# Redesigning a two-helix minibinder against a C-type lectin domain-containing protein

The target was a C-type lectin domain-containing protein from Percomorphaceae, and the binder was a 73-residue minibinder.

Target sequence: MNLTAPLLLLFLTACRASGEPPGQCNGLQDRLNALTQYKKQLENRNTELTNMIKDLEEERDRLRTNLETELSGRVYCEQCPAGWWEINSRCYFLSTEQKTWEDSRKYCKSKGADLVVISSEQEQRALYRLDGDADLLFWIGLYDTTETTGWKWVDGSALTKPFWQSGQPDGGGPNNVEDCVEMYHKNPVLASWNDAPCGAKRRWLCEKDGNILA

Starting binder sequence: GALEAIEIALKQFIEILEEQLRENRERRRRRRRRRDDDDDERDRRDKEEEKEPKAYLKEAQDVLKEVPALQAQ

Structure prediction before any mutation:
Amino acid sequence: MNLTAPLLLLFLTACRASGEPPGQCNGLQDRLNALTQYKKQLENRNTELTNMIKDLEEERDRLRTNLETELSGRVYCEQCPAGWWEINSRCYFLSTEQKTWEDSRKYCKSKGADLVVISSEQEQRALYRLDGDADLLFWIGLYDTTETTGWKWVDGSALTKPFWQSGQPDGGGPNNVEDCVEMYHKNPVLASWNDAPCGAKRRWLCEKDGNILA
Amino acid sequence: GALEAIEIALKQFIEILEEQLRENRERRRRRRRRRDDDDDERDRRDKEEEKEPKAYLKEAQDVLKEVPALQAQ
């Protein structure tokens, strides 16, 4: 049920029927109307912000398409570095060390990569099986943004195909500090993601493009 | 009736305001993990931006307290 002008009119009628003095009913209606106007202001701001996000995502997608077009004429000659897996013309590195999410991302960037972005069921299944063992827990490139309440990949794209563990995300665990995402092999392949505190130390998975001539 | 509908609508709006304030507090906690000189200024702005939603939350709660009295008589 929403605060609306028709509802406020019905409120005034019901308040007067209750035996309250007319001044108190009018005062309460004025207060309800102010709350209604503030609620409308918030809704308008939310719509405005949603439109701005849509415009920025379209510009990001346009720039990405332009970059892909510039790269389309290149002959692939670069292989993955030693110790990296090649899957579908991309290179992946699974660490043996553990770091916080931010330090893991910094490591990937130092290698010309970033934390992994998972955009398909096929990719999820391939990456889930990299190590083959049941106890693998690692950071992926998904986090909660400071400008929105939504999950974002490190490449700026929005989350479209989630593989959350049942009951996840749970809002950050102890002390509401979790806003980074991990994959855990004890969970089913298509339900293996958990949100966790970004300061926790985990192994991590880097991804980079293997298709670019130097 | 109308009074029940108002009570429901107010409770829903209070929940919206409470969630907005919770999310703002969480964003401030996340920024404190980034050691940047500008974070103190952003914290100051966020505290200022909380004043209006906090005031309307209190007002919605105060108005909600009046509705059961009207239903009783």

Nothing here was tested at the bench: the structures, and every effect on binding described below, were computed by a model.

## 1. Ile16 to Leu, Arg34 to Asp, Leu70 to Met

Introduced together into the starting binder, Ile16 to Leu, Arg34 to Asp and Leu70 to Met gave a predicted affinity that was essentially conserved, so the starting design remained the current lead. Ile16 in helix 1 and Arg34 in the loop between the helices had no steady contact with the target, before or after. Leu70, in the C-terminal loop, lay against the target's Phe11, Cys15 and Glu20; Met70 kept all three and added Leu28. Elsewhere, binder Glu59 lost its packing against target Arg31. One nonpolar side chain had replaced another at position 70, which probably explains why that contact survived.

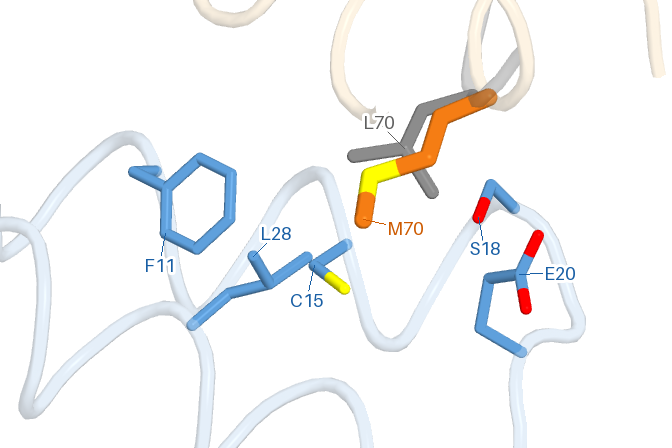
Close-up of the Leu70 to Met swap, with the old side chain in gray, the new one in orange and target residues including Phe11, Cys15, Glu20 and Leu28 in blue. These views use one predicted model apiece and draw its polar contacts as dashes; the text follows the consensus of the predictions, so the two can differ.

## 2. Ala9 to Ser, Gln12 to Met, Glu66 to Leu

Once the variant with Ala9 to Ser, Gln12 to Met and Glu66 to Leu was considered, binding to the target was expected to decrease greatly relative to the current lead, which was kept. In that lead, Ala9 of helix 1 packed against the target's Met1, Asn2 and Leu3, Gln12 hydrogen-bonded to the backbone of Met1, and Glu66 of helix 2 rested on Leu28. The model could not place the variant reliably, so its new contacts cannot be read. Methionine cannot replace a side-chain hydrogen bond from glutamine, which may have contributed, but the three swaps were not separated.

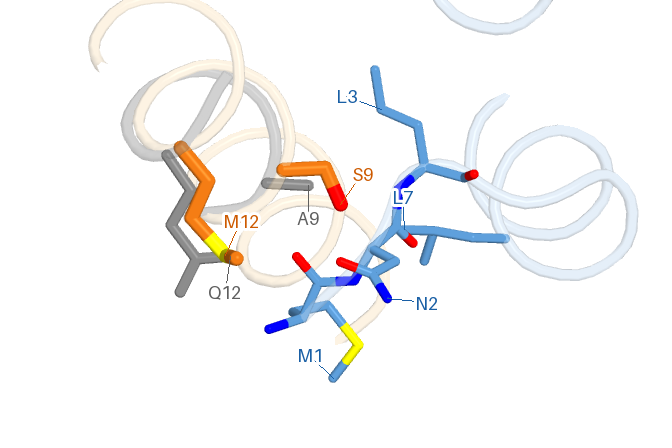
Close-up of Ala9 to Ser and Gln12 to Met, laid onto the earlier design's pose, with target residues Met1, Asn2, Leu3 and Leu7.

## 3. Ile8 to Gln, Tyr56 to Gln

When Ile8 to Gln and Tyr56 to Gln were introduced, the modelled complex with the target was far weaker, and the current lead stood. Ile8 in helix 1 had covered target Met1, while Tyr56 in helix 2 had packed against target Tyr38. No dependable placement emerged for the variant. Both swaps put a polar amide where a nonpolar or aromatic side chain had met the target, a plausible reason for the loss, though the share of each is unknown.

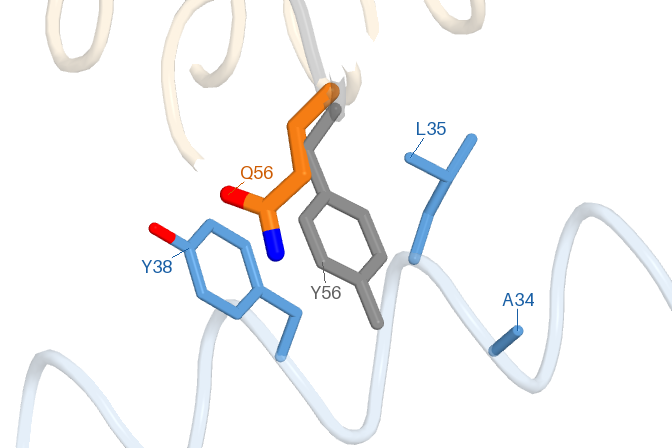
Close-up of Tyr56 to Gln, laid onto the earlier design's pose, with target residues Ala34, Leu35 and Tyr38.

## 4. Ile6 to Ala, Ala9 to Asn, Glu59 to Asp

Introduced into the binder, Ile6 to Ala, Ala9 to Asn and Glu59 to Asp gave a predicted affinity that was severely compromised; the lead did not change. Ile6 had filled space between the target's Leu7, Phe11 and Leu32, and Ala9 had touched Met1, Asn2 and Leu3. On helix 2, Glu59 had paired its charge with target Arg31 and packed against Leu35. Aspartate keeps that charge but is shorter, and alanine is much smaller than isoleucine, so lost reach and bulk may have mattered. The variant had no trustworthy pose to confirm this.

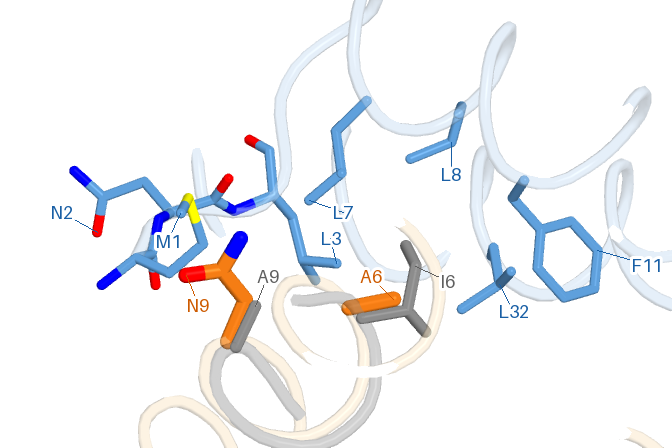
Close-up of Ile6 to Ala and Ala9 to Asn, laid onto the earlier design's pose, with target residues including Met1, Leu3, Leu7, Phe11 and Leu32.

## 5. Arg35 to Pro, Tyr56 to Gln

With Arg35 to Pro and Tyr56 to Gln in place, binding was expected to fall far below that of the current lead, which was retained. Arg35, in the loop between the helices, had made no steady contact with the target. Tyr56 had again been the residue facing target Tyr38, and glutamine offers no aromatic ring there. That fits the result, but a contribution from the loop swap cannot be excluded, and the variant's own interface was not resolved with confidence.

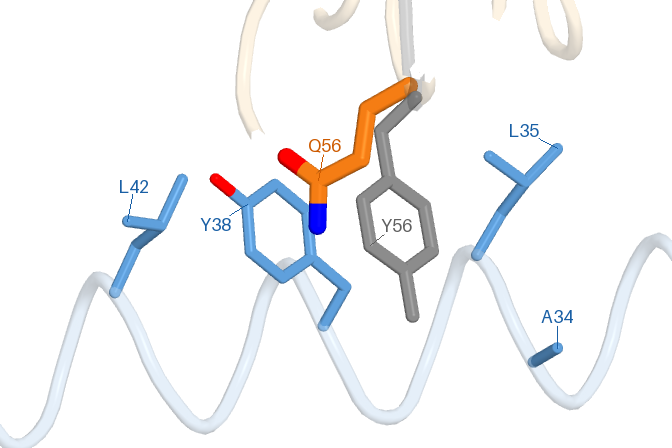
Close-up of Tyr56 to Gln, laid onto the earlier design's pose, with target residues Ala34, Leu35, Tyr38 and Leu42.

## 6. Glu52 to Asn, Asp62 to Gly

When Glu52 to Asn and Asp62 to Gly were introduced, the complex was predicted to be much weaker, and the lead was unchanged. Both residues belong to helix 2. Glu52 had packed against target Tyr38, and Asp62 had made only marginal contact with target Arg31. Each swap removed a negative charge from a surface facing a target with basic residues nearby, which may have cost affinity. With no reliable pose for the variant, this remains an inference about the pair.

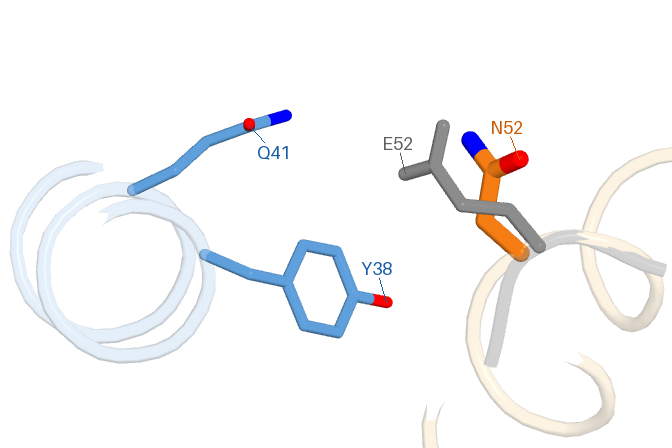
Close-up of Glu52 to Asn, laid onto the earlier design's pose, with target residues Tyr38 and Gln41.

## 7. Ile6 to Ala, Arg30 to Gln, Arg34 to Lys

Introduced into the binder, Ile6 to Ala, Arg30 to Gln and Arg34 to Lys gave a predicted affinity that was badly compromised, leaving the lead as it was. Arg30, late in helix 1, and Arg34, in the loop, had not touched the target steadily. Ile6 was the only one of the three with clear contacts, to the target's Leu7, Phe11 and Leu32. Its loss of nonpolar bulk is therefore the likelier cause, although the model found no settled pose and the swaps came together.

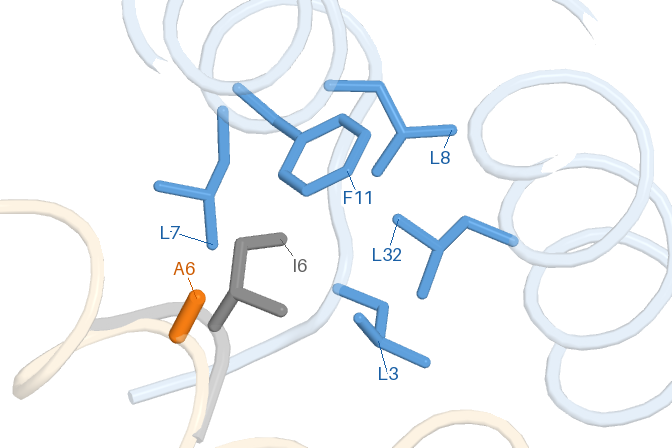
Close-up of Ile6 to Ala, laid onto the earlier design's pose, with target residues Leu3, Leu7, Leu8, Phe11 and Leu32.

## 8. Ala2 to Arg, Arg27 to Tyr

With Ala2 to Arg and Arg27 to Tyr, binding was expected to decrease plainly relative to the current lead, which stayed in place. Here the variant's pose could be read. Arg2, at the start of helix 1, still packed against target Leu10, as Ala2 had, and position 27 remained clear of the target. The losses lay elsewhere: binder Ala5 no longer touched Leu7, and Glu59 no longer packed against Arg31. A large, charged side chain beside a leucine may have disturbed the fit, but the contacts do not prove it.

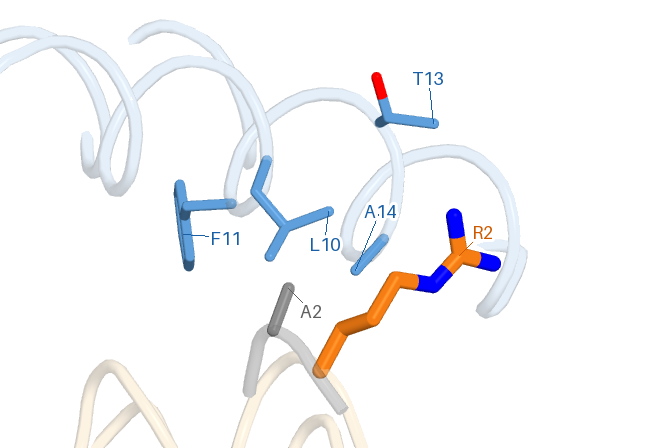
Close-up of Ala2 to Arg, with target residues Leu10, Phe11, Thr13 and Ala14.

## 9. Gln12 to Glu, Phe13 to Leu, Pro53 to Leu

When Gln12 to Glu, Phe13 to Leu and Pro53 to Leu were introduced, the modelled complex was far weaker, and the lead was kept. Gln12 had hydrogen-bonded to the backbone of target Met1. Phe13, its neighbor in helix 1, had packed against Tyr38, Lys39 and Leu42, while Pro53 in helix 2 had only grazed Tyr38. Glutamate brings a negative charge to position 12, a possible source of trouble. The variant could not be placed confidently, so no single swap can be blamed.

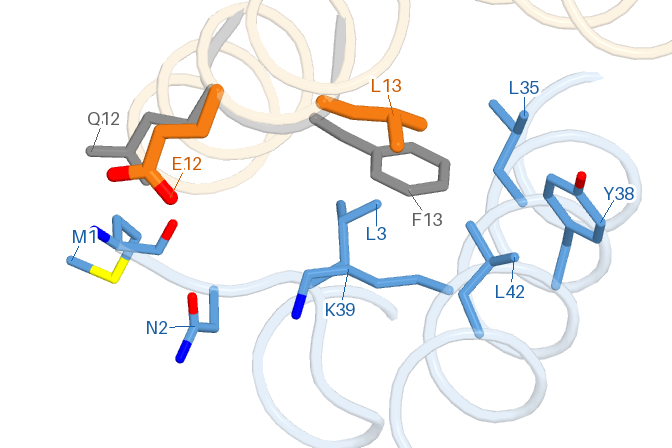
Close-up of Gln12 to Glu and Phe13 to Leu, laid onto the earlier design's pose, with target residues including Met1, Leu35, Tyr38, Lys39 and Leu42.

## 10. Leu17 to Met, Arg30 to Glu, Tyr56 to Phe

Introduced into the binder, Leu17 to Met, Arg30 to Glu and Tyr56 to Phe gave a predicted affinity that was heavily compromised; the starting design was still the lead. Leu17 had made slight contact with target Tyr38 and Leu42, and Arg30 none that was steady. Tyr56 had packed against Tyr38. Phenylalanine keeps the ring but loses the polar hydroxyl, so the ring alone may not suffice at position 56. The other two swaps, and the lack of a reliable pose, leave that open.

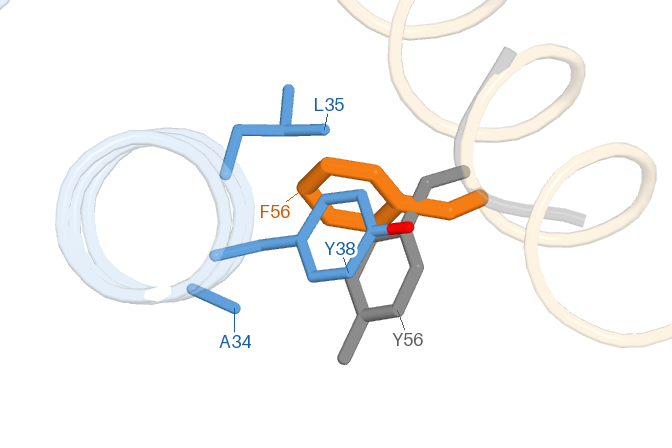
Close-up of Tyr56 to Phe, laid onto the earlier design's pose, with target residues Ala34, Leu35 and Tyr38.

## 11. Ala2 to Pro, Ala9 to Phe, Pro53 to Leu

With Ala2 to Pro, Ala9 to Phe and Pro53 to Leu, binding was expected to increase plainly relative to the current lead, and this variant became the new lead. Pro2 kept the contact with target Leu10. Phe9 held Met1, Asn2 and Leu3 and reached further, to Leu35, Thr36 and Lys39. Leu53 now packed against Tyr38, and binder Glu52 gained a hydrogen bond to the same residue. Ile6 exchanged Leu7 for Leu3, and Ala5 lost Met1. The broad new nonpolar contact of Phe9 is the most visible gain, but the three swaps were not tested apart.

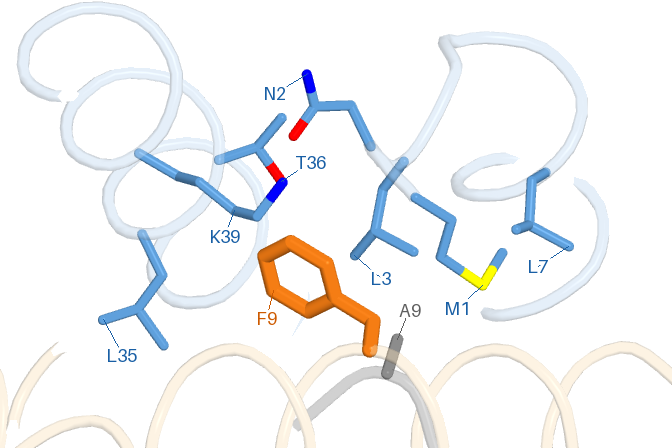
Close-up of Ala9 to Phe, with target residues Met1, Asn2, Leu3, Leu7, Leu35, Thr36 and Lys39.

## 12. Glu59 to Asn, Gln73 to Glu

When Glu59 to Asn and Gln73 to Glu were introduced into the new lead, the complex was predicted to be much weaker, and the swaps were not carried forward. Asn59 still packed against target Arg31 and Leu35 and hydrogen-bonded to Arg31, but the salt bridge was gone. Gln73, at the C-terminus, had only brushed Ser18, and Glu73 did not touch it steadily. Binder Tyr56 gained Leu35 while Val63 lost it. Losing the negative charge opposite Arg31 probably mattered, though such modest contact changes do not fully explain so large a drop.

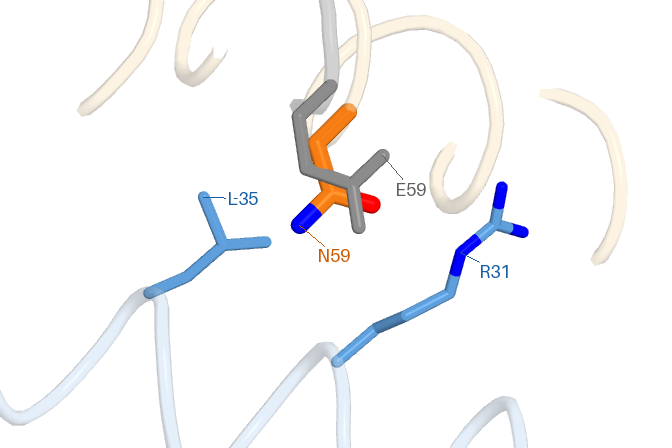
Close-up of Glu59 to Asn, with target residues Arg31 and Leu35.

## 13. Ala5 to Trp, Leu10 to Ser, Leu17 to Phe

Introduced into the binder, Ala5 to Trp, Leu10 to Ser and Leu17 to Phe gave a predicted affinity that was severely compromised, so the lead from step 11 held. All three lie in helix 1. Ala5 had packed against target Leu7, Leu10 against Leu32, and Leu17 against Tyr38. Tryptophan is far bulkier than alanine, and serine is a small polar replacement for leucine; either mismatch could have harmed the interface. No credible pose was available to tell them apart.

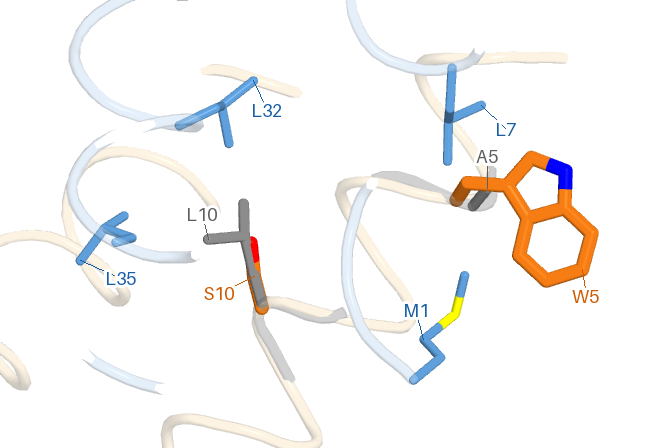
Close-up of Ala5 to Trp and Leu10 to Ser, laid onto the earlier design's pose, with target residues Met1, Leu7, Leu32 and Leu35.

## 14. Tyr56 to Ile, Ala60 to Ile

With Tyr56 to Ile and Ala60 to Ile, binding was expected to decrease sharply relative to the current lead, which was retained. Tyr56 had packed against target Tyr38, and Ala60, one turn further along helix 2, against Leu35. Isoleucine is nonpolar but not aromatic at position 56, and is much larger than alanine at position 60. Either change may have spoiled the fit; the variant's contacts were too uncertain to say which.

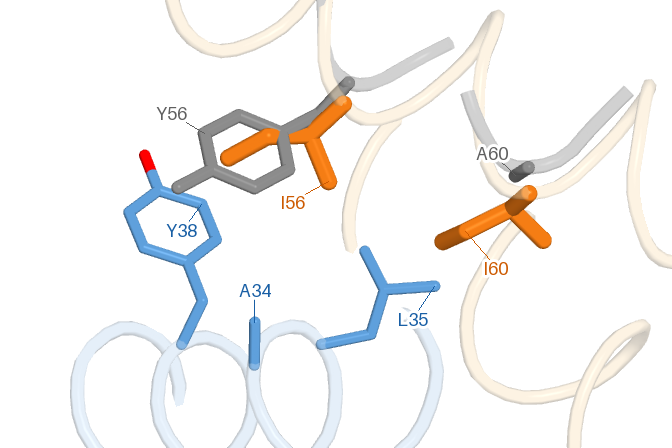
Close-up of Tyr56 to Ile and Ala60 to Ile, with target residues Ala34, Leu35 and Tyr38.

## 15. Ile6 to Ala, Phe13 to Leu

When Ile6 to Ala and Phe13 to Leu were introduced, the complex was predicted to be plainly tighter, and the variant replaced the current lead. Ala6 kept target Phe11 and Leu32 but gave up Leu3. Leu13 kept Leu35 and Lys39 but gave up Tyr38 and Leu42. In return, Phe9 gained Leu32, while Pro2 and Val67 gained Phe11; Phe9 lost Asn2, Leu53 lost Tyr38 and Leu70 lost Phe11. Smaller side chains at 6 and 13 may have let their neighbors settle better, but the contacts, lost and gained, do not settle the matter.

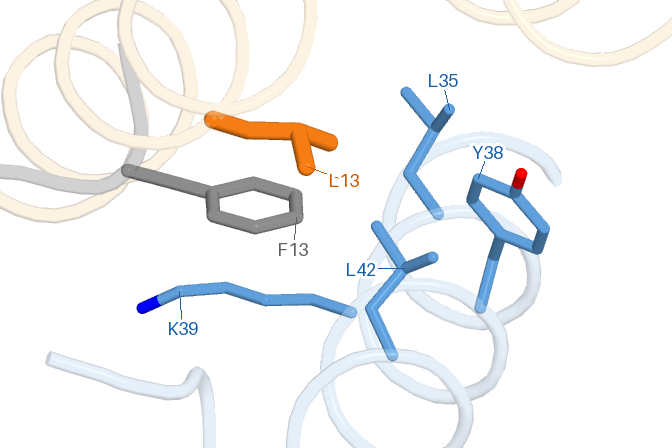
Close-up of Phe13 to Leu, with target residues Leu35, Tyr38, Lys39 and Leu42.

## The final design

The variant from step 15 was the best overall, with predicted binding plainly better than that of the starting design. It carried five swaps: Ala2 to Pro, Ile6 to Ala, Ala9 to Phe, Phe13 to Leu and Pro53 to Leu.

Final binder sequence: GPLEAAEIFLKQLIEILEEQLRENRERRRRRRRRRDDDDDERDRRDKEEEKELKAYLKEAQDVLKEVPALQAQ

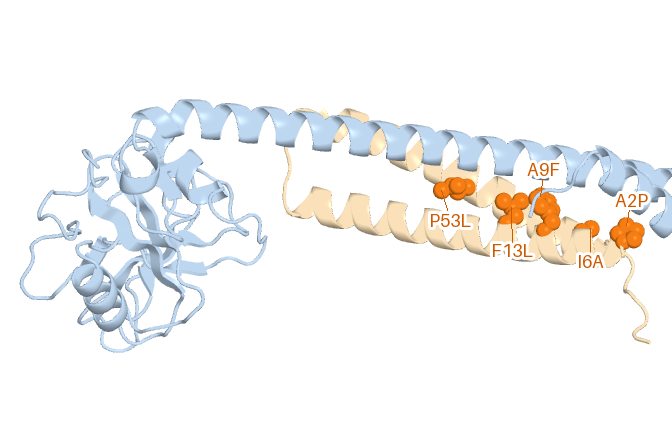
The whole final complex, with the target in pale blue, the binder in pale orange and the side chains that differ from the start shown as orange spheres.

## What this target wants from a binder

The predictions favored a nonpolar face on helix 1, set against the target's Met1, Leu3, Phe11, Leu32 and Leu35. Position 9 was its most telling site: phenylalanine appeared in the variant that improved, serine and asparagine in variants that fell far behind. Leucine at 10 and isoleucine at 8 are best kept nonpolar, and alanine at 5 small, although the swaps there were never tested alone. At position 2, proline came with a gain and arginine with a loss. Alanine at 6 and leucine at 13 went with a gain only once Phe9 was present; earlier variants carrying either one, among other swaps, did badly.

Polar groups mattered at particular points. Gln12, bonded to the backbone of Met1, is best retained, since variants with methionine or glutamate there were both much worse. On helix 2, the predictions favored glutamate at 59, facing Arg31: neither aspartate nor asparagine accompanied a good result. Glu52, which in the final model contacted Tyr38 and Arg45, also looks worth keeping. Tyr56 belongs against Tyr38, as every variant with glutamine, phenylalanine or isoleucine there fell far behind, always with other swaps present.

The predictions thus advise against polar replacements on the nonpolar face, lost negative charge opposite Arg31, and added bulk at positions 5 and 60. Because swaps came in groups, these are preferences to test one at a time, not settled rules.